# Side-chain variants of a minibinder against an Escherichia coli SopA family protein

A phenylalanine in a loop near the C-terminal end of the target sequence marked the site studied here, beside a strand whose backbone was available for pairing. The target was a SopA family protein from Escherichia coli, possibly a single domain of it, and the binder was a 63-residue minibinder. All structures and effects on binding described here were predicted by computation, and none was measured.

Target sequence: NFIYNIDIFLNIKKRNEKKHSINIFCEVSSSNDIISVKFYRNEEIECACDFLMDKDAQGYTDLSDLDLTSCHFKGDVISKVSFISSNLQHVTFECKEIGDCNFTTATVDNVIFKCRRLHNVIFIKATGEYVDFSQSILDTVDFSRSQLTHSNFRECQIRNSKFNNCYLYASHFTRAEFLSTKEISFIKSNLTAVMFDHVRMSTGNFKDCITERLELTIDY

Starting binder sequence: MKEPVKVTDDYELVPIKSNRAVLKLIDSDDGNYIYITVDPSLSLDEQERRIIRDARKVIKLLQ

In silico complex, binder last:
């Protein structure tokens, strides 16, 4: 019987990434404060670990300050997880909902959110490009001060969310819906080359934005 | 519209095509140029009305 911990997993992950192996990925799932991690090589499980994750002072499961690159998070609801300052480059989240999760200062390049809904999620100062939120419901999501360039918000339903002080260069909101009774704010954001193409927009605050080459087509 | 249209005291529309115009500050070089595009299959009058309508909505959001 082995004592499982996340440091052992991360060391195995680093070693296998350096071997140029084909079809290596990790799968992470969460249930009842246990994080189950599987590391695959050529569709076979090479390592499987269960971790009892310590909760921080706010009751979050702590996956902060970790190299979680290329991991595949899978589950029904991924809830109350801190990814603060973690490297999530090339991560896929495949679930129905991500709720009460914190991605403050995380690196999110090429992350794919294959999720129905993000609810009460924080991306303050997160950085990345080519992040894919397409077709998700973004409800009560705070992207303030983030840099999310070339990112995909196509066909999102966005409500009660903030994009203040963001750098959103060349991001796409094609067919997004901003049909909410609460104001959706982009105050002081750089919206250079952003595409609001075929959007439905009932509310919004764009005060003090940079709107160079901003594209707008409104559907009714 | 063949000529710039003053939408408010501060903003004008500068036409590019019948269905496309740039919304910008009058006499400003701040580089904030918003490109408004409407359905090209609409009549020319409807294209113009929609560009102006959308410009007013955007100006309101900028306030």

In the starting model, the binder's third strand paired with target residues Arg213 to Leu216, while its helix lay against target Met201, Phe206, Ile218 and Tyr220. Each variant was made from, and compared with, the best design at that point, called the parent. All mutations were in the binder, and residues numbered above 63 belong to the target.

(1) Arg53→Asn and Gln63→Tyr were made together. Arg53, in the helix, packed against target Tyr220 and hydrogen-bonded to it, whereas the terminal Gln63 only grazed Lys207. Computed binding went down sharply, and no reliable complex was predicted. The shorter asparagine may have fallen short of Tyr220, but the two mutations were not separated.

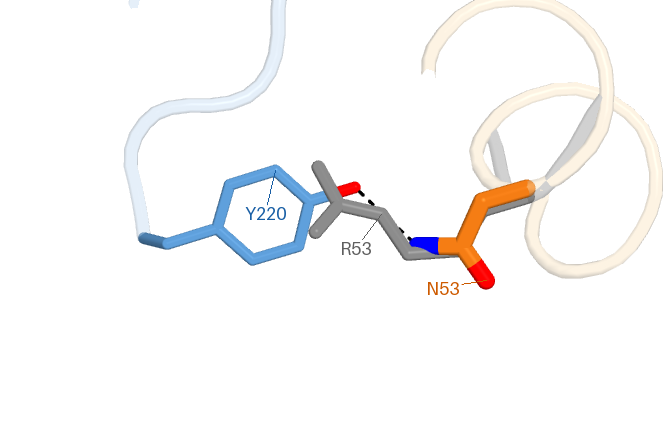
Arg53→Asn beside target Tyr220, with the old side chain in gray, the new one in orange and the target residue in blue. Here and below, any dashes link polar atoms that lie close in one sampled model; some don't hold up in repeat predictions, and the text doesn't count them.

(2) Ile34→Met was combined with Leu61→Ile. In the third strand, Ile34 rested on target Thr211 and Leu214; in the helix, Leu61 lay against Gly204 and Phe206 and shared a backbone hydrogen bond with the latter. The pair sent computed binding far down, leaving the binder's placement uncertain. Both mutations preserved hydrophobicity, which suggested that shape mattered at one or both positions.

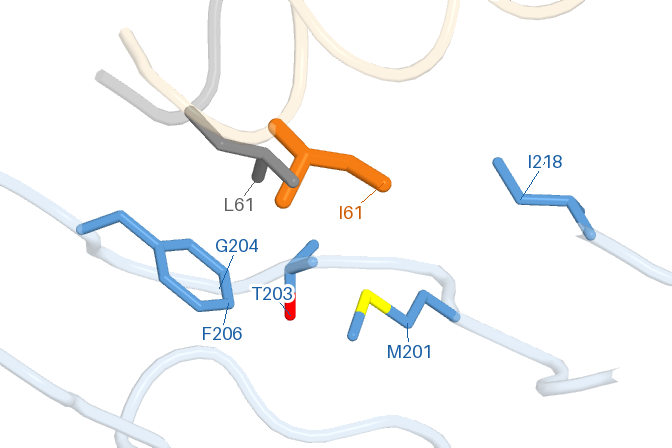
Leu61→Ile with target Met201, Thr203, Gly204, Phe206 and Ile218.

(3) Leu61→Ile was next made alone, altering the same contact with target Gly204 and Phe206. Computed binding again went down steeply, with no dependable model of the complex, so this mutation was enough to account for the preceding result. Isoleucine branches next to the backbone, which probably suited both the helix and the fit against the target loop less well.

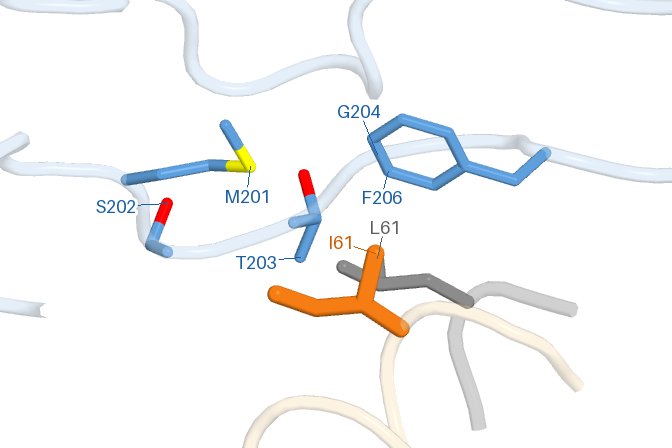
Leu61→Ile with target Met201, Ser202, Thr203, Gly204 and Phe206.

(4) Ile34→Arg placed a long, charged side chain where isoleucine had met target Thr211 and Leu214. Computed binding fell far below the parent's, and new contacts could not be assigned. A likely cause was the cost of partly burying a charge against the nonpolar Leu214.

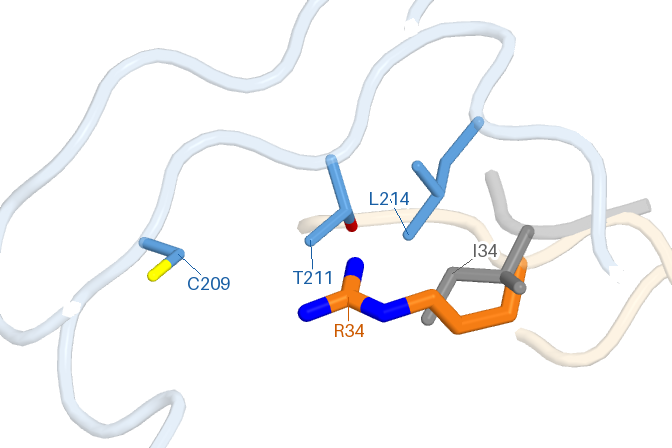
Ile34→Arg, superimposed on the parent's pose, with target Cys209, Thr211 and Leu214.

(5) Tyr35→Gln changed the middle of the pairing strand, where the ring lay across target Arg213 and Glu215 and the backbone hydrogen-bonded to Leu214 and Leu216. There was a large drop in computed binding, and the binder found no well-defined position. Glutamine can form the same backbone bonds, so the loss pointed to the ring's broad packing surface or to tyrosine's preference for strands.

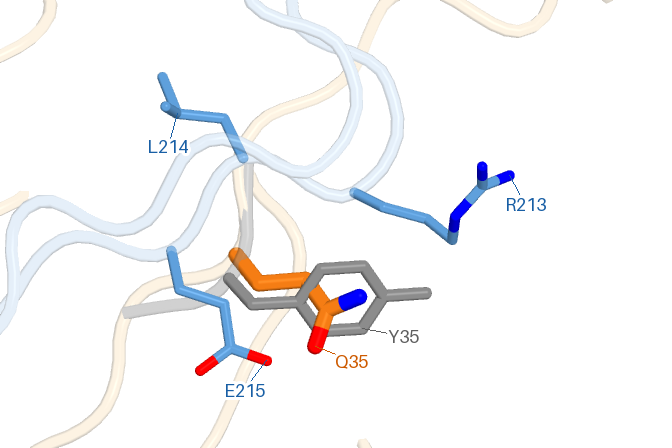
Tyr35→Gln with target Arg213, Leu214 and Glu215.

(6) Ile34→Tyr introduced an aromatic ring at the strand position facing target Thr211 and Leu214. Computed binding went down heavily, and the prediction gave no trustworthy interface. Together with the arginine variant, this suggested a space suited to a compact aliphatic group.

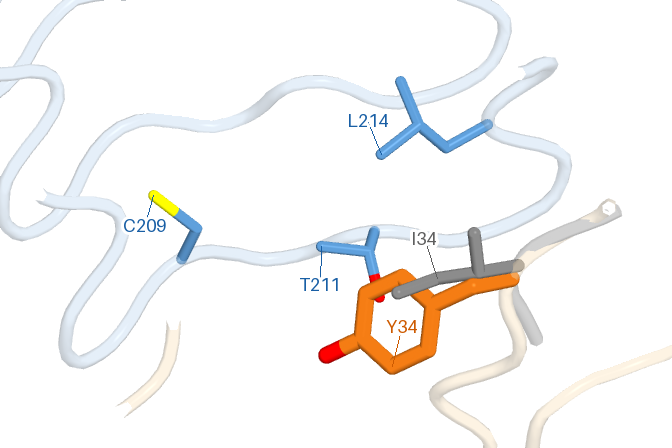
Ile34→Tyr, superimposed on the parent's pose, with target Cys209, Thr211 and Leu214.

(7) Tyr35→Asp and Leu61→Gln replaced the ring over target Arg213 and Glu215 and the leucine against Gly204 and Phe206. Computed binding went a long way down, and no convincing complex emerged. Aspartate may have been repelled by Glu215, and glutamine may have been too polar for Phe206, although their shares of the loss were unresolved.

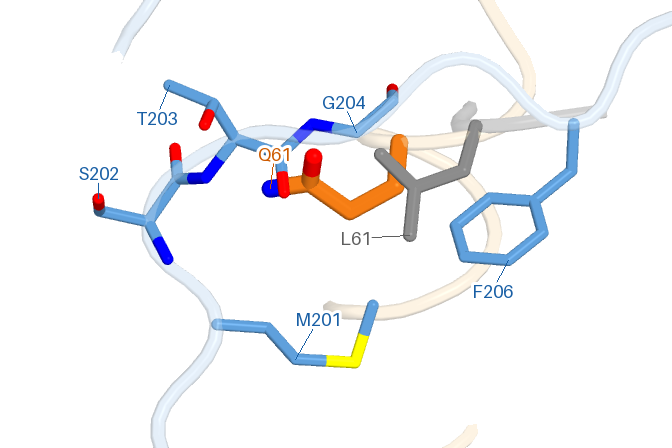
Leu61→Gln with target Met201, Ser202, Thr203, Gly204 and Phe206.

(8) Ile36→Phe enlarged a third-strand residue that made only marginal contact with target Leu216. The mutation drove computed binding far down and left the arrangement of the chains in doubt. So light a contact did not explain the loss; the ring may have crowded the interface or the binder's own core.

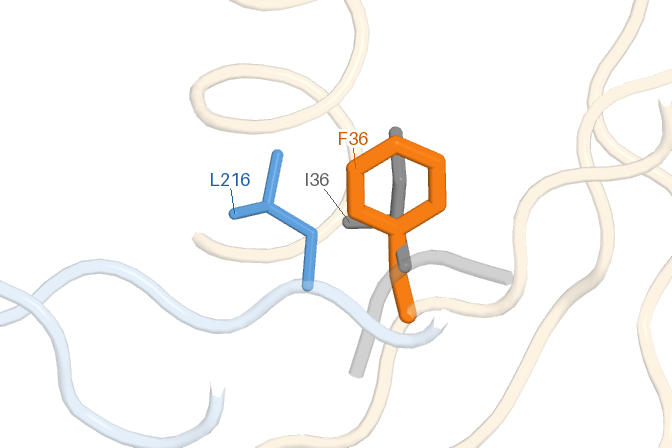
Ile36→Phe with target Leu216.

(9) Gly31→Pro altered the loop leading into the third strand, where glycine just brushed target Glu212. Computed binding went up greatly, and this variant became the parent. Proline likewise only brushed Glu212, while binder Asn32 gained packing against Thr211 and binder Arg53 lost its hydrogen bond to Tyr220. These small shifts hardly accounted for the gain. More plausibly, proline's ring restricted a flexible loop to a shape suited to strand pairing.

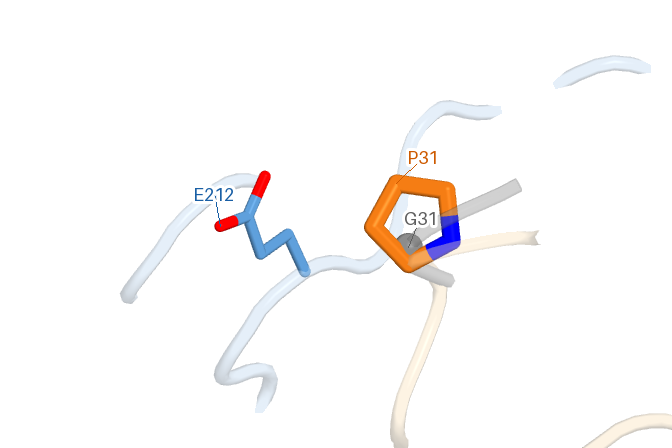
Gly31→Pro with target Glu212.

(10) Pro31→Gln exchanged that proline, at the fringe of target Glu212, for a longer polar residue. Computed binding went down. Glutamine nevertheless packed more fully against Glu212, and binder Asp54 gained packing against Tyr220. Backbone restraint therefore seemed to be worth more here than added contact.

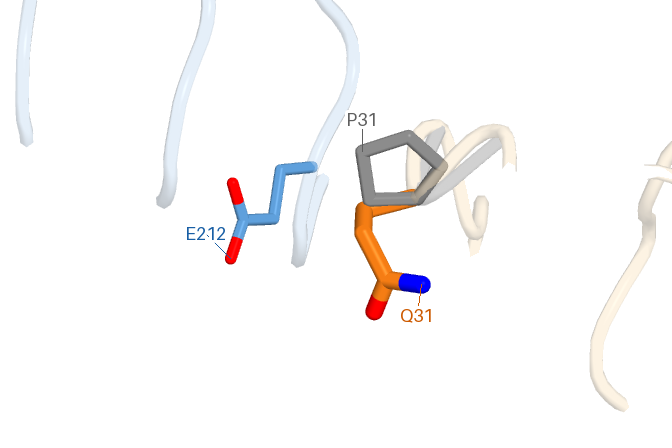
Pro31→Gln with target Glu212.

(11) Tyr33→Glu was paired with Leu61→Met. Tyr33, in the third strand, shared a backbone hydrogen bond with target Arg213, and Leu61 in this parent touched Thr203, Gly204 and Phe206. Together they took computed binding up, and both were carried forward. Met61 kept the leucine's contacts and also reached Met201, Glu33 added a backbone bond to Leu214, and binder Asn32 lost its packing against Thr211. Being unbranched and nonpolar, methionine may have fitted the loop in a way that isoleucine and glutamine could not, but neither mutation was tested alone.

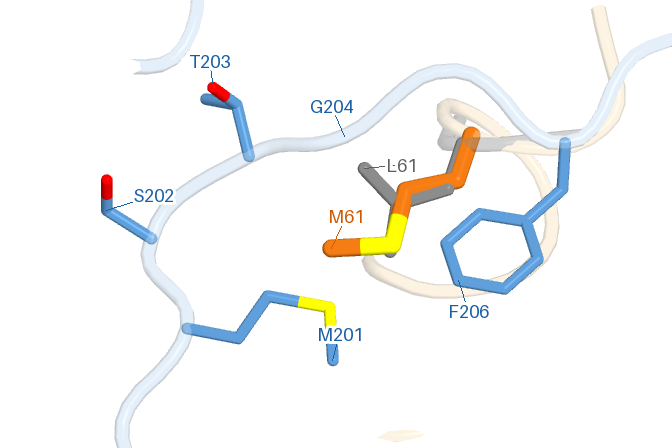
Leu61→Met with target Met201, Ser202, Thr203, Gly204 and Phe206.

(12) Thr37→His and Lys57→Trp changed the strand and helix, respectively. Thr37 paired with the backbone of target Leu216, while Lys57 leaned on Ser202 and hydrogen-bonded to the backbones of Met201 and Ser202. Computed binding was essentially unchanged, and the parent was kept. His37 added hydrogen bonds to Asp197 and Thr217, and Trp57 packed among Met201, Phe206, Ile218 and Tyr220. Losses may have offset these gains, since binder Asp54 gave up its hydrogen bond to Tyr220 and binder Met61 its contact with Met201.

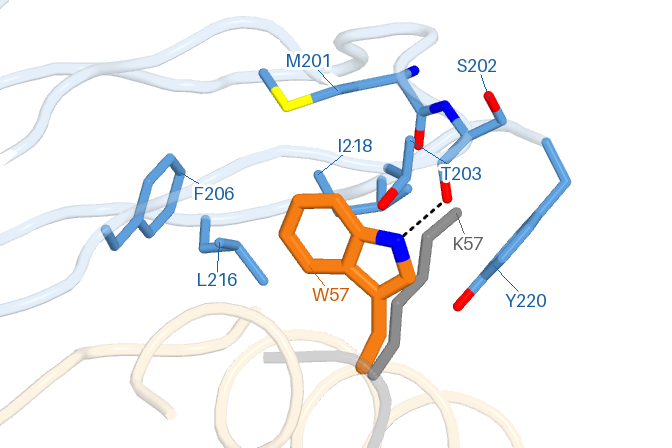
Lys57→Trp with target Met201, Ser202, Thr203, Phe206, Leu216, Ile218 and Tyr220.

(13) Ile34→His and Lys57→Phe put rings in place of the isoleucine on target Thr211 and Leu214 and the lysine at Met201 and Ser202. Computed binding went down drastically, and the binder could not be placed reliably. His34 was the likelier cause, given the earlier results at that position and the apparent tolerance of tryptophan at 57, but this variant did not isolate it.

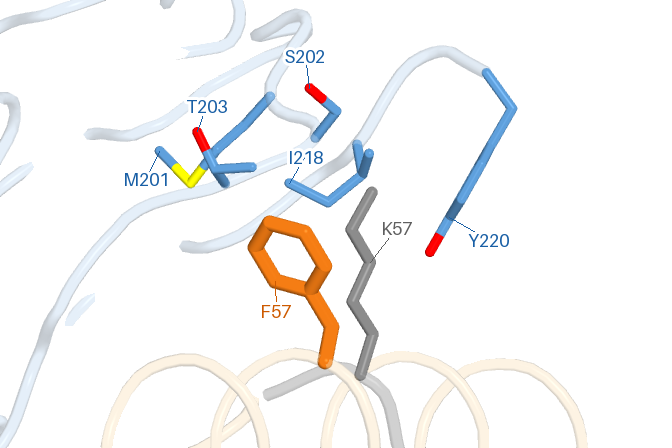
Lys57→Phe with target Met201, Ser202, Thr203, Ile218 and Tyr220.

(14) Arg20→Val affected the second strand, from which arginine formed a salt bridge with target Glu215. With valine, computed binding went down. The new residue made no consistent contact with the target, although binder Glu33 gained a backbone bond to Thr211. The missing charge pair was the simplest explanation.

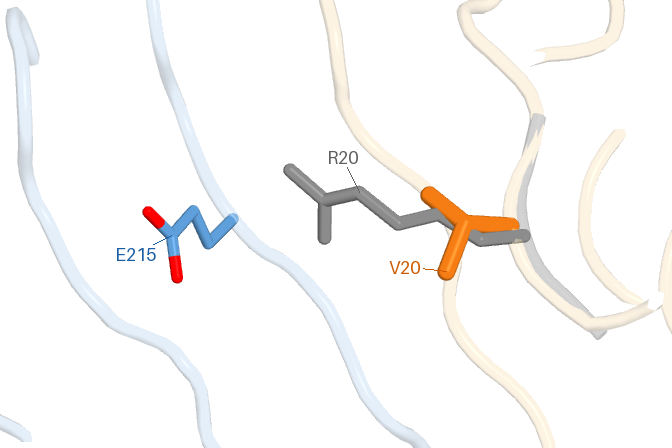
Arg20→Val with target Glu215.

(15) Asn32→Gln added one methylene to a loop residue that touched target Ile210 and hydrogen-bonded to the backbone of Thr211. This brought computed binding down. Glutamine bonded to the backbone of Cys209 instead and left Ile210, while binder Glu33 gained a backbone bond to Thr211. The shorter amide apparently matched the spacing of this loop better.

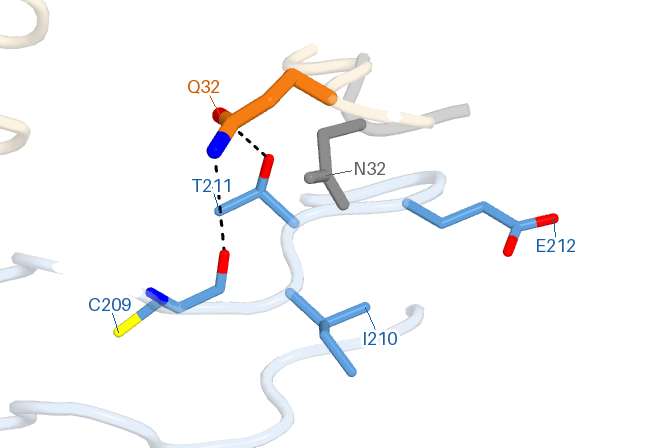
Asn32→Gln with target Cys209, Ile210, Thr211 and Glu212.

(16) Lys57→Ile substituted a branched hydrocarbon for the helix lysine bonded to the target backbone at Met201 and Ser202. Computed binding stayed about level, and the mutation was not retained. Isoleucine packed against Ile218 and Tyr220, and binder Glu33 lost its backbone bond to Leu214. As in the tryptophan variant, nonpolar packing seemed to replace polar contacts without net benefit.

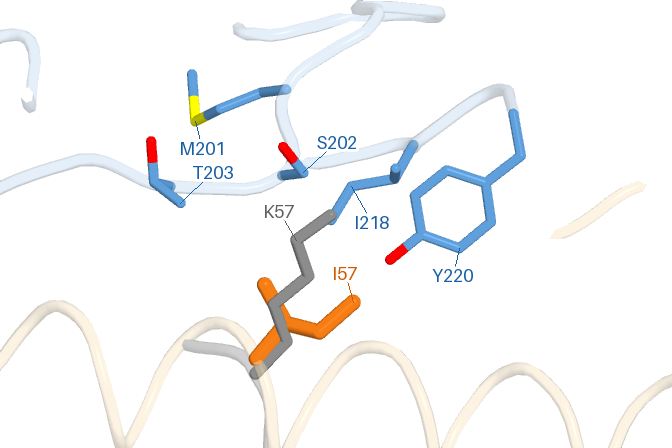
Lys57→Ile with target Met201, Ser202, Thr203, Ile218 and Tyr220.

(17) Val58→Met lengthened a helix residue that, in this parent, scarcely reached target Leu216. Computed binding went up, and the mutation was kept. Methionine packed against both Phe206 and Leu216, binder Lys57 gained contact with Tyr220, and binder Glu33 lost its backbone bond to Leu214. The longer side chain probably filled nonpolar space between the target's loop and strand.

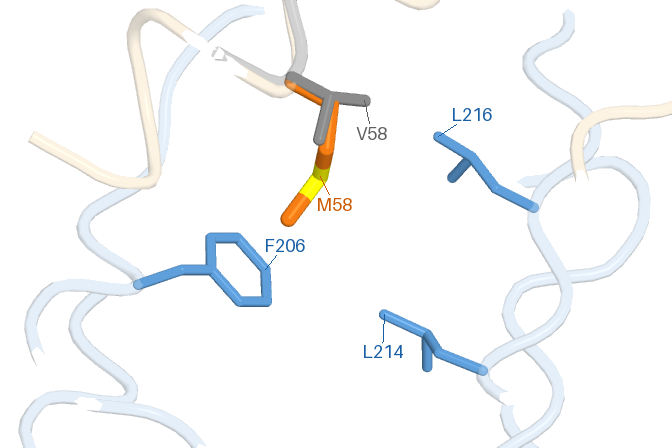
Val58→Met with target Phe206, Leu214 and Leu216.

The best design was variant 17, which carried Gly31→Pro, Tyr33→Glu, Val58→Met and Leu61→Met. Its computed binding was far above that of the starting design, and its interface was predicted with confidence.

Final binder sequence: MKEPVKVTDDYELVPIKSNRAVLKLIDSDDPNEIYITVDPSLSLDEQERRIIRDARKMIKMLQ

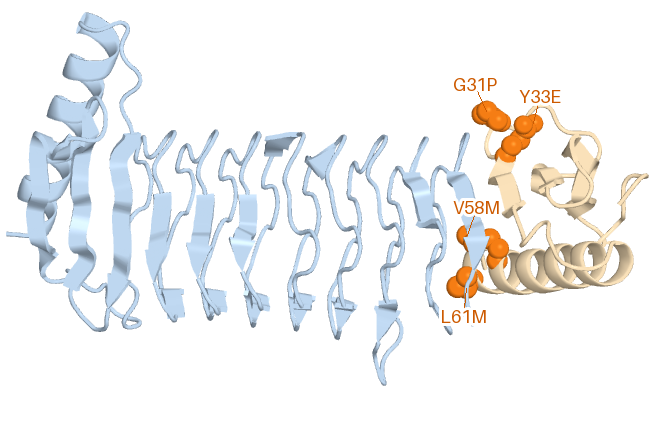
The whole final complex, with the target in pale blue, the binder in pale orange and the side chains that differ from the start as orange spheres.

Overall, the predictions favored a binder strand paired with the target backbone from Arg213 to Leu216, bearing compact isoleucines at positions 34 and 36 and a tyrosine at 35. Bulky or charged replacements at 34, a ring at 36 and loss of the ring at 35 were strongly disfavored. Ahead of this strand, they favored a rigid Pro31 and the short amide of Asn32, with binder Arg20 supplying a positive charge opposite target Glu215.

On the helix, the predictions favored flexible nonpolar side chains around target Phe206: methionine at 58, and leucine or methionine at 61, where the benefit of methionine could not be separated from that of Glu33. Binder Arg53 and Asp54 covered target Tyr220 and Ile218, while extra hydrophobic contact from position 57 brought no predicted gain. The side chains to avoid at position 61 were the β-branched isoleucine and, less certainly, a polar one such as glutamine.